Designing a minibinder against transcription elongation factor 1 homolog

A tyrosine sits in a loop at one end of our binding site, beside a leucine and just ahead of a helix rich in acidic side chains. The site belongs to transcription elongation factor 1 homolog from Protostomia, and our minibinder meets it with two helices. All structures and binding effects here are computed rather than measured.

Target sequence: MGRRRSKRKPPPKRKNIEPLETQFNCPFCNHERSCEVKMDRQRNTGRITCRVCLEDFQTAINYLSEAIDVYSDWIDACESANQ

Starting binder: SLREEIHELRVEMVHNFQRQLKEIGKISDGEARRAAYREAVADMKAYKARIDALEAEVMREEASS

A model of the two together, with the target as the first chain:
Amino acid sequence: MGRRRSKRKPPPKRKNIEPLETQFNCPFCNHERSCEVKMDRQRNTGRITCRVCLEDFQTAINYLSEAIDVYSDWIDACESANQ
Amino acid sequence: SLREEIHELRVEMVHNFQRQLKEIGKISDGEARRAAYREAVADMKAYKARIDALEAEVMREEASS
């Protein structure tokens, strides 16, 4: 099993697949792209933290989760608290 | 595939939410701005619900493989 064999296929040319965002606007201080997500897939937790106001949120994730899912959970939690 | 569909929905969710935030920033009336933000959050929740349903299907298929 040699890693030196070039097995890499070129990506399909049909459509550009856009990468997902990993930095988001803070719902508390409104600083743009100030929030970064860290995914701990061994503990099945995602944590998002604003580097400006230091507000944070942690939620459970699964192996299919992405950073935007953690952000969306945070936004939903903020909206519920403000009701 | 389901995974590709999930990826496309996530891209759409981000694009739609960020577009709505840009439009919200142009609203000067505070009540109208909050109403627009609630609509943007509702749209994000709808995307999330579709993604969650597809994720459940992926997990079921992969558990049975």

Each mutant is made from the incumbent, the best design so far, and compared with it. Replacements are always in the binder.

Is Y37V+K48D+E55W a gain, a loss or neutral for binding? Prediction: a large loss. On the binder's second helix, Y37 grazes target I75 and E79, K48 rests against target D69, and E55 lies on target L64. The mutant cannot be placed reliably. Aspartate at 48 may repel the acidic helix and tryptophan may crowd the loop, but we cannot separate the three replacements.

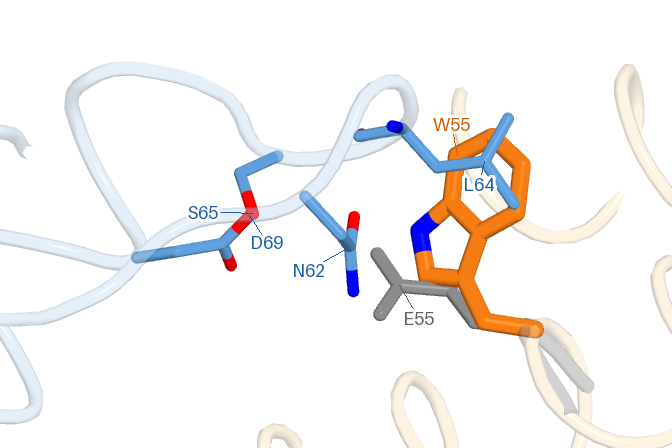
E55W laid onto the incumbent's pose near target N62, L64, S65 and D69, with the old side chain gray, the new one orange and target residues blue. Throughout, dashed lines are the polar contacts of just the one model drawn; a bond that most other predictions lack is treated as absent in the text.

If you try E62Y, what do you anticipate for binding? Prediction: a decline. Binder E62, near the end of the second helix, lies against target Y63 and hydrogen-bonds to it. The mutant's pose is uncertain, so we can only infer that a carboxylate partners this tyrosine better than another ring does.

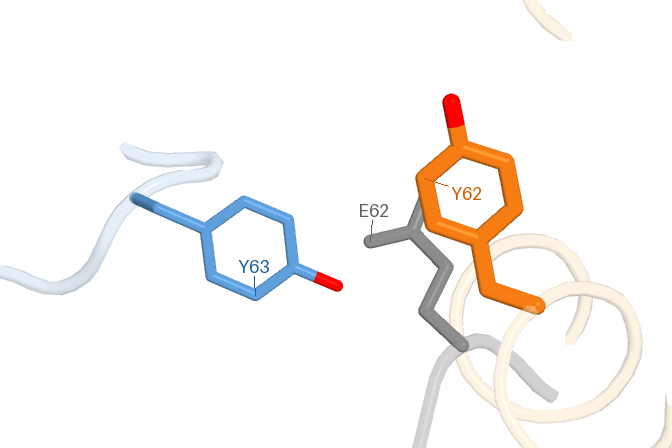
E62Y beside target Y63.

Would E62W bind better or worse than the incumbent? Prediction: worse. Again no dependable pose emerges. Tryptophan offers a broad surface but no oxygen to accept a hydrogen bond from target Y63, which may be the difficulty.

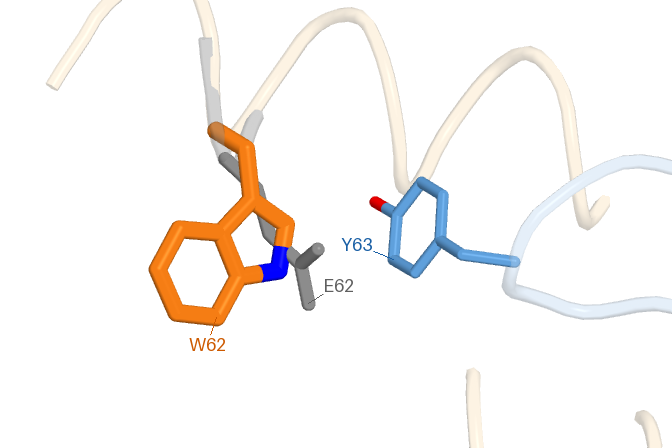
E62W laid onto the incumbent's pose beside target Y63.

Is H15N+R38K harmful or helpful? Prediction: neither, apparently, so the incumbent stays. Binder H15, on the first helix, hydrogen-bonds to target E18, and binder R38, on the second, forms a salt bridge with target E79. Their shorter successors hardly reach those partners, which suggests that neither link contributes much.

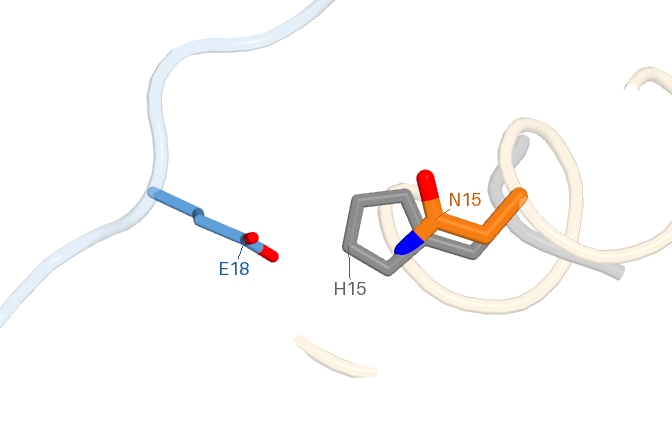
H15N beside target E18.

Does Y37F+E62K outperform the incumbent? Prediction: no, it underperforms. Binder F37 settles against target P27 and E79, binder V14 reaches target F24, and binder Q18 hydrogen-bonds to target N25. However, the new lysine loses the hydrogen bond to target Y63, and binder M59 leaves target N62. The losses at this loop may outweigh the added contacts.

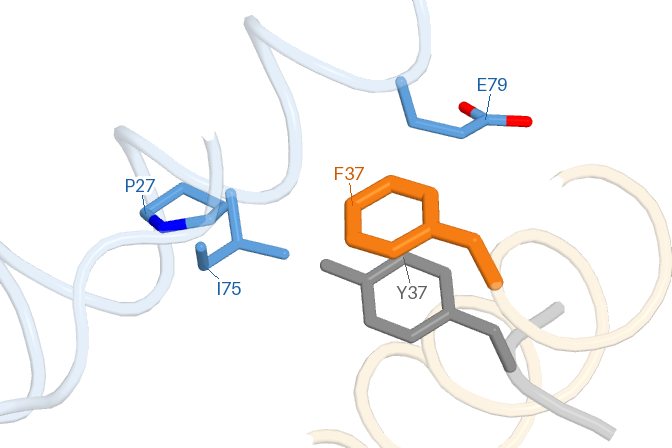
Y37F with target P27, I75 and E79.

What verdict would you give L21V+E62M? Prediction: strongly unfavourable. Binder L21, on the first helix, only brushes target N25, whereas binder E62 hydrogen-bonds to target Y63. Losing the carboxylate is a plausible cause, though with no trustworthy pose we cannot clear the valine.

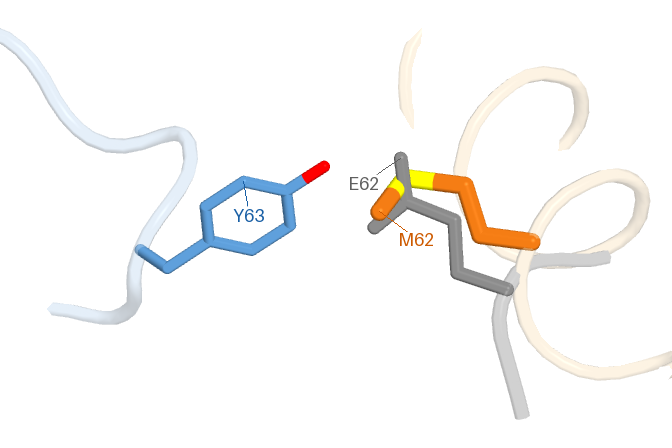
E62M beside target Y63.

How would you label V11L+L21N: gain, loss or neutral? Prediction: a gain, and this mutant becomes the incumbent. On the first helix, binder V11 touches target E18, while the longer leucine also reaches target L20. Binder N21 makes no lasting contact with the target. The added hydrophobic packing is a likely explanation, although neither replacement is tested alone.

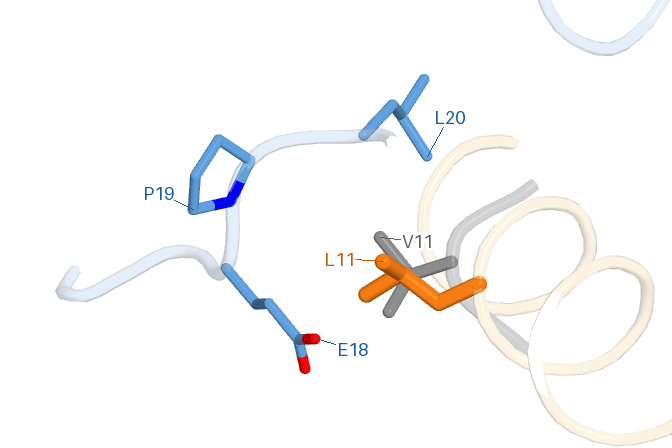
V11L with target E18, P19 and L20.

What would you expect from M13Y+M59H? Prediction: a steep decline. Binder M13, on the first helix, lies against target I68, and binder M59, on the second, spans target N62, Y63 and L64. The mutant finds no convincing placement. Rigid, more polar rings may fit poorly where flexible methionines follow the surface.

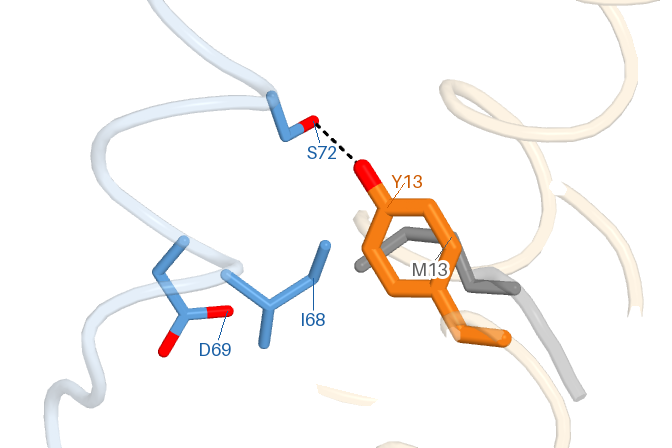
M13Y with target I68, D69 and S72.

Would M59V bind better or worse than the incumbent? Prediction: far worse. Valine loses target N62 and only skims target Y63 and L64. This single replacement shows that position 59 matters, probably because covering the loop takes methionine's reach and flexibility.

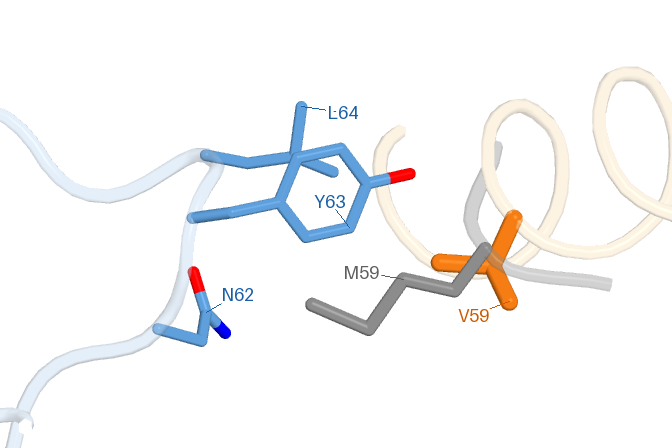
M59V with target N62, Y63 and L64.

Does R10N harm or help? Prediction: it apparently does great harm. From the first helix, binder R10 lies along target L20, E66 and I68, hydrogen-bonds to the backbone of target L64 and forms a salt bridge with target D69. The mutant's pose is unresolved, but a short, neutral asparagine seems unable to do all these jobs.

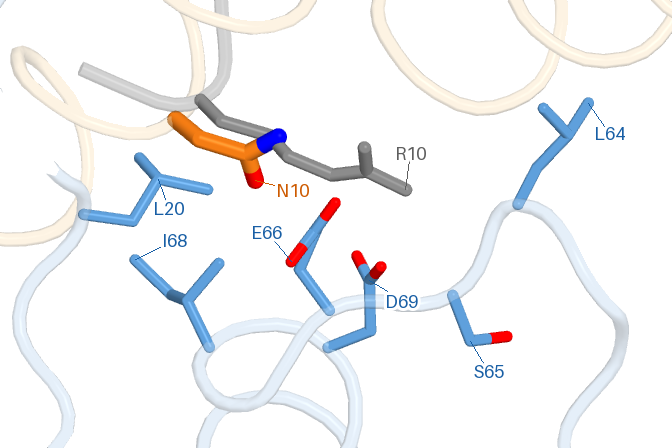
R10N with target L20, L64, E66, I68 and D69.

Does R38M+K48E beat the incumbent at binding? Prediction: no, it falls short. Binder R38 scarcely meets target E79 in this incumbent, and methionine makes fuller contact. Glutamate at 48 trades contact with target D69 for a hydrogen bond to target S72, but sits close to target D73 and D76. Repulsion among these acids may cost more than the new contacts return.

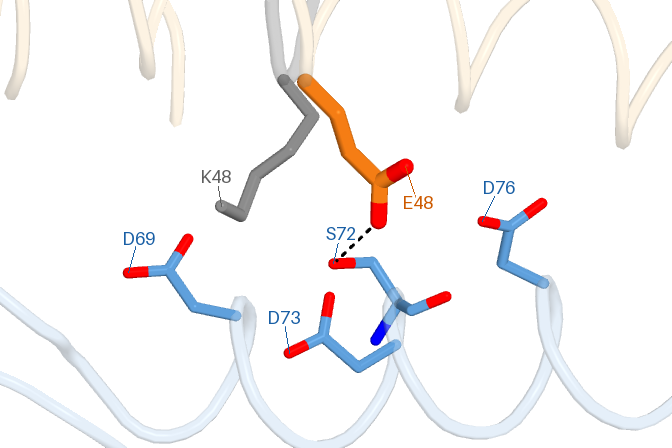
K48E with target D69, S72, D73 and D76.

What is your verdict on R10M+K45R? Prediction: unfavourable; binding drops sharply. Methionine at 10 still touches target L20 and E66, but gives up target I68, the hydrogen bond to target L64 and the salt bridge with target D69. On the second helix, arginine at 45 preserves lysine's salt bridge with target D76. Suspicion therefore falls on position 10, where a long nonpolar chain seems insufficient.

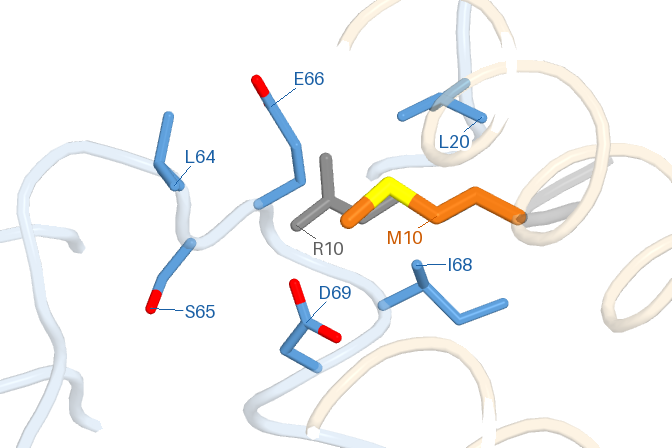
R10M with target L20, L64, E66, I68 and D69.

Is K45E a gain, a loss or neutral? Prediction: a loss. The side chain still touches target D76, but a salt bridge becomes a meeting of like charges. Binder K48 shifts from target D69 to pair with target D73, which apparently does not compensate.

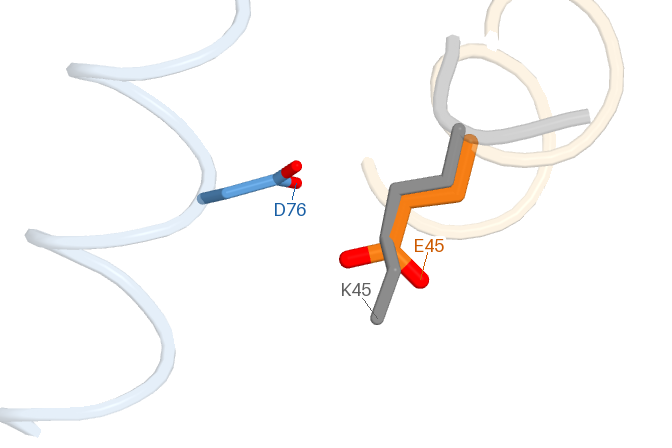
K45E beside target D76.

If you try R10D, what outcome do you anticipate? Prediction: a severe decline. No reliable complex emerges. Aspartate lacks arginine's reach and would bring negative charge toward target E66 and D69. Together with asparagine and methionine, it suggests that this position needs both length and a positive, hydrogen-bonding tip.

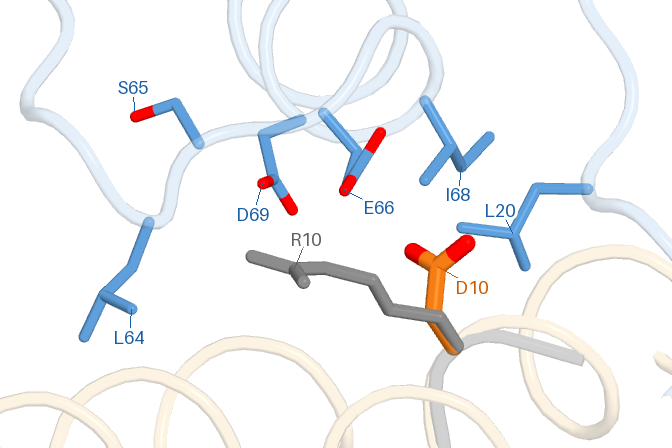
R10D laid onto the incumbent's pose near target L20, L64, E66, I68 and D69.

Would M13G+E62Q bind better or worse than the incumbent? Prediction: much worse. Glycine removes the side chain that meets target I68 and may loosen the first helix. Glutamine keeps roughly glutamate's shape, but offers target Y63 no charge. With the pose in doubt, either or both could be responsible.

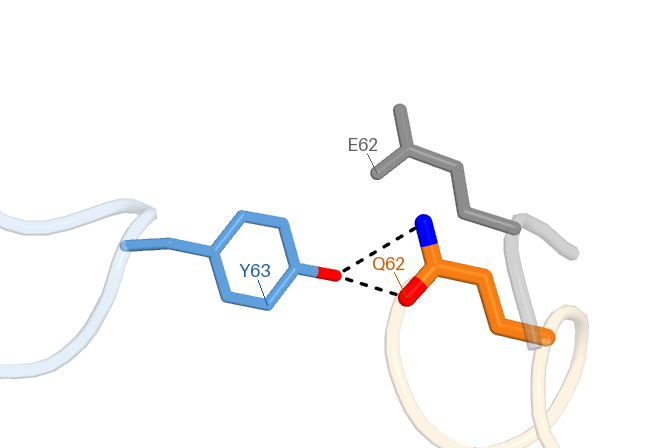
E62Q beside target Y63.

Is K45R+K48R harmful or helpful? Prediction: helpful, apparently, and both replacements enter the incumbent. Binder R45 keeps the salt bridge with target D76 and adds hydrogen bonds to that residue's backbone and to target S80. Binder R48 still rests on target D69, now hydrogen-bonds to its backbone and to target S72, and pairs with target D73. Arginine's broad, charged tip can serve several partners at once, which plausibly suits this row of acids and serines.

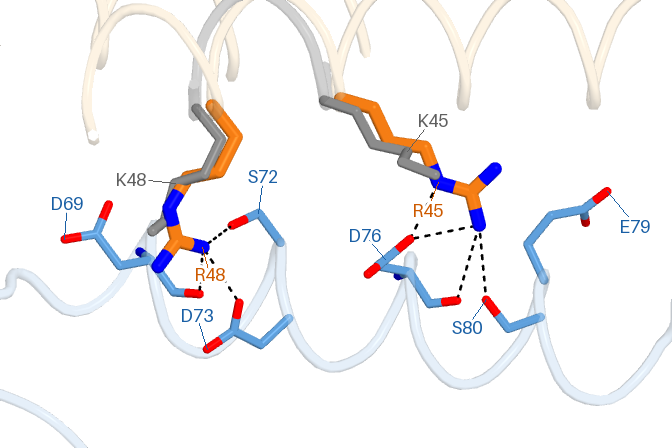
K45R+K48R with target D69, S72, D73, D76, E79 and S80.

Does Y37K+E55M+E62D outperform the incumbent? Prediction: yes, and all three replacements are carried forward. Binder K37 has no steady partner on the target. Binder M55 keeps the contact with target L64 while removing a negative charge near target D69, and binder D62 retains the hydrogen bond to target Y63. Relief of repulsion at 55 is an attractive explanation, but no mutant isolates it.

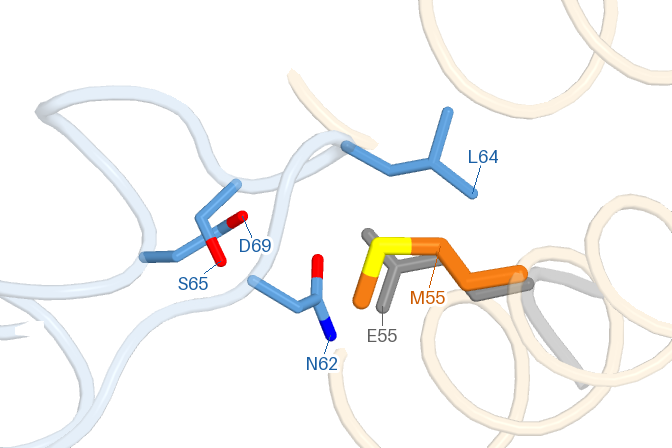
E55M with target N62, L64, S65 and D69.

What verdict does L11I+M55Y deserve? Prediction: highly unfavourable. Tyrosine stays against target L64 and adds hydrogen bonds to its backbone and to target D69. Yet isoleucine loses target L20, binder Q18 loses its hydrogen bond to target E21, and binder R45 parts from target E79. The altered branching at 11 or the bulky ring at 55 may disturb the wider fit, so new hydrogen bonds are no guarantee of progress.

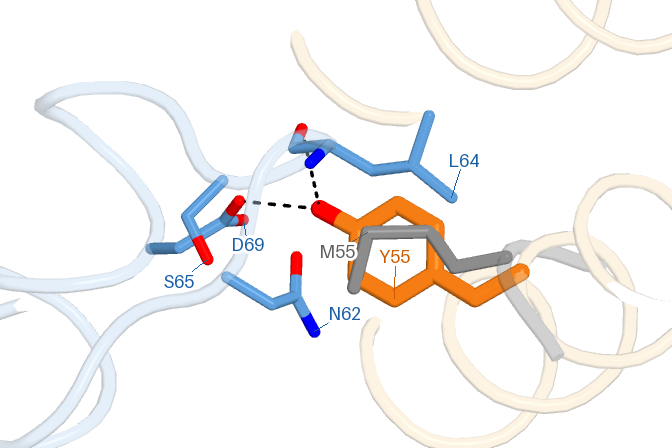
M55Y with target N62, L64, S65 and D69.

Would you call V14G a gain, a loss or neutral? Prediction: a gain, making this mutant the incumbent. On the first helix, valine rests on target I68, which glycine hardly touches. Binder R48 gains packing against target S72, while binder Q18 loses its hydrogen bond to target E21. Removing bulk may let the helices settle differently, but the contacts do not clearly explain the result.

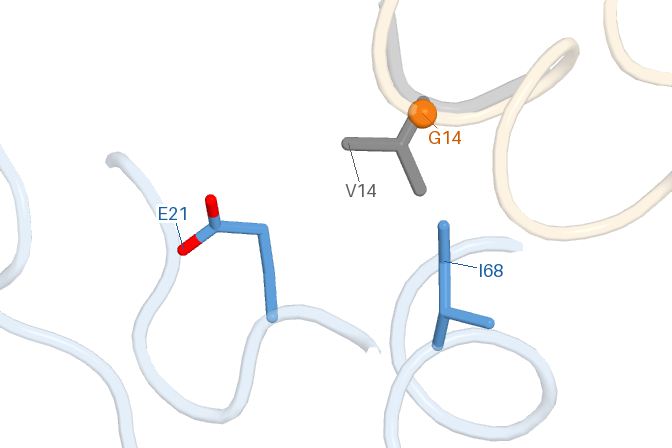
V14G with target E21 and I68.

The best design overall carries V11L+V14G+L21N+Y37K+K45R+K48R+E55M+E62D. It is predicted to bind far better than the start, and its interface is modelled with confidence.

Final binder: SLREEIHELRLEMGHNFQRQNKEIGKISDGEARRAAKREAVADMRAYRARIDALMAEVMREDASS

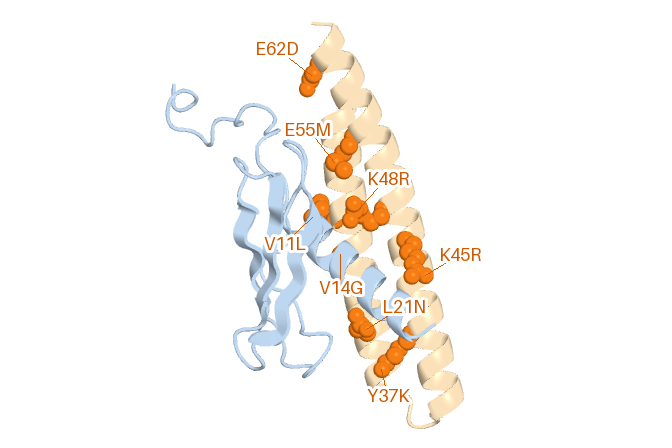
The whole final complex, with the target pale blue, the binder pale orange and the side chains that differ from the start as orange spheres.

So what does this target want from a binder? Along its acidic helix, the predictions favour long, positive side chains: binder R10 reaching target D69 and the neighbouring loop, and arginines at 45 and 48, tested as a pair, facing target D76 and D73. At the loop holding target Y63 and L64, they favour methionine at binder position 59 and a carboxylate at 62. Methionine at 55 and leucine at 11, which reaches target L20, also appear useful, though only combined replacements support them. Binder M13, F17 and M44 supply nonpolar contact around target I68, Y71 and I75, and glycine is preferred to valine at 14.

The predictions argue against shortening or neutralising binder R10, shrinking binder M59, putting an aromatic ring at 62, or presenting an acid to the target's helix from position 45. With less certainty, they also discourage acids at 48, bulky rings at 55 and replacing the methionine at 13.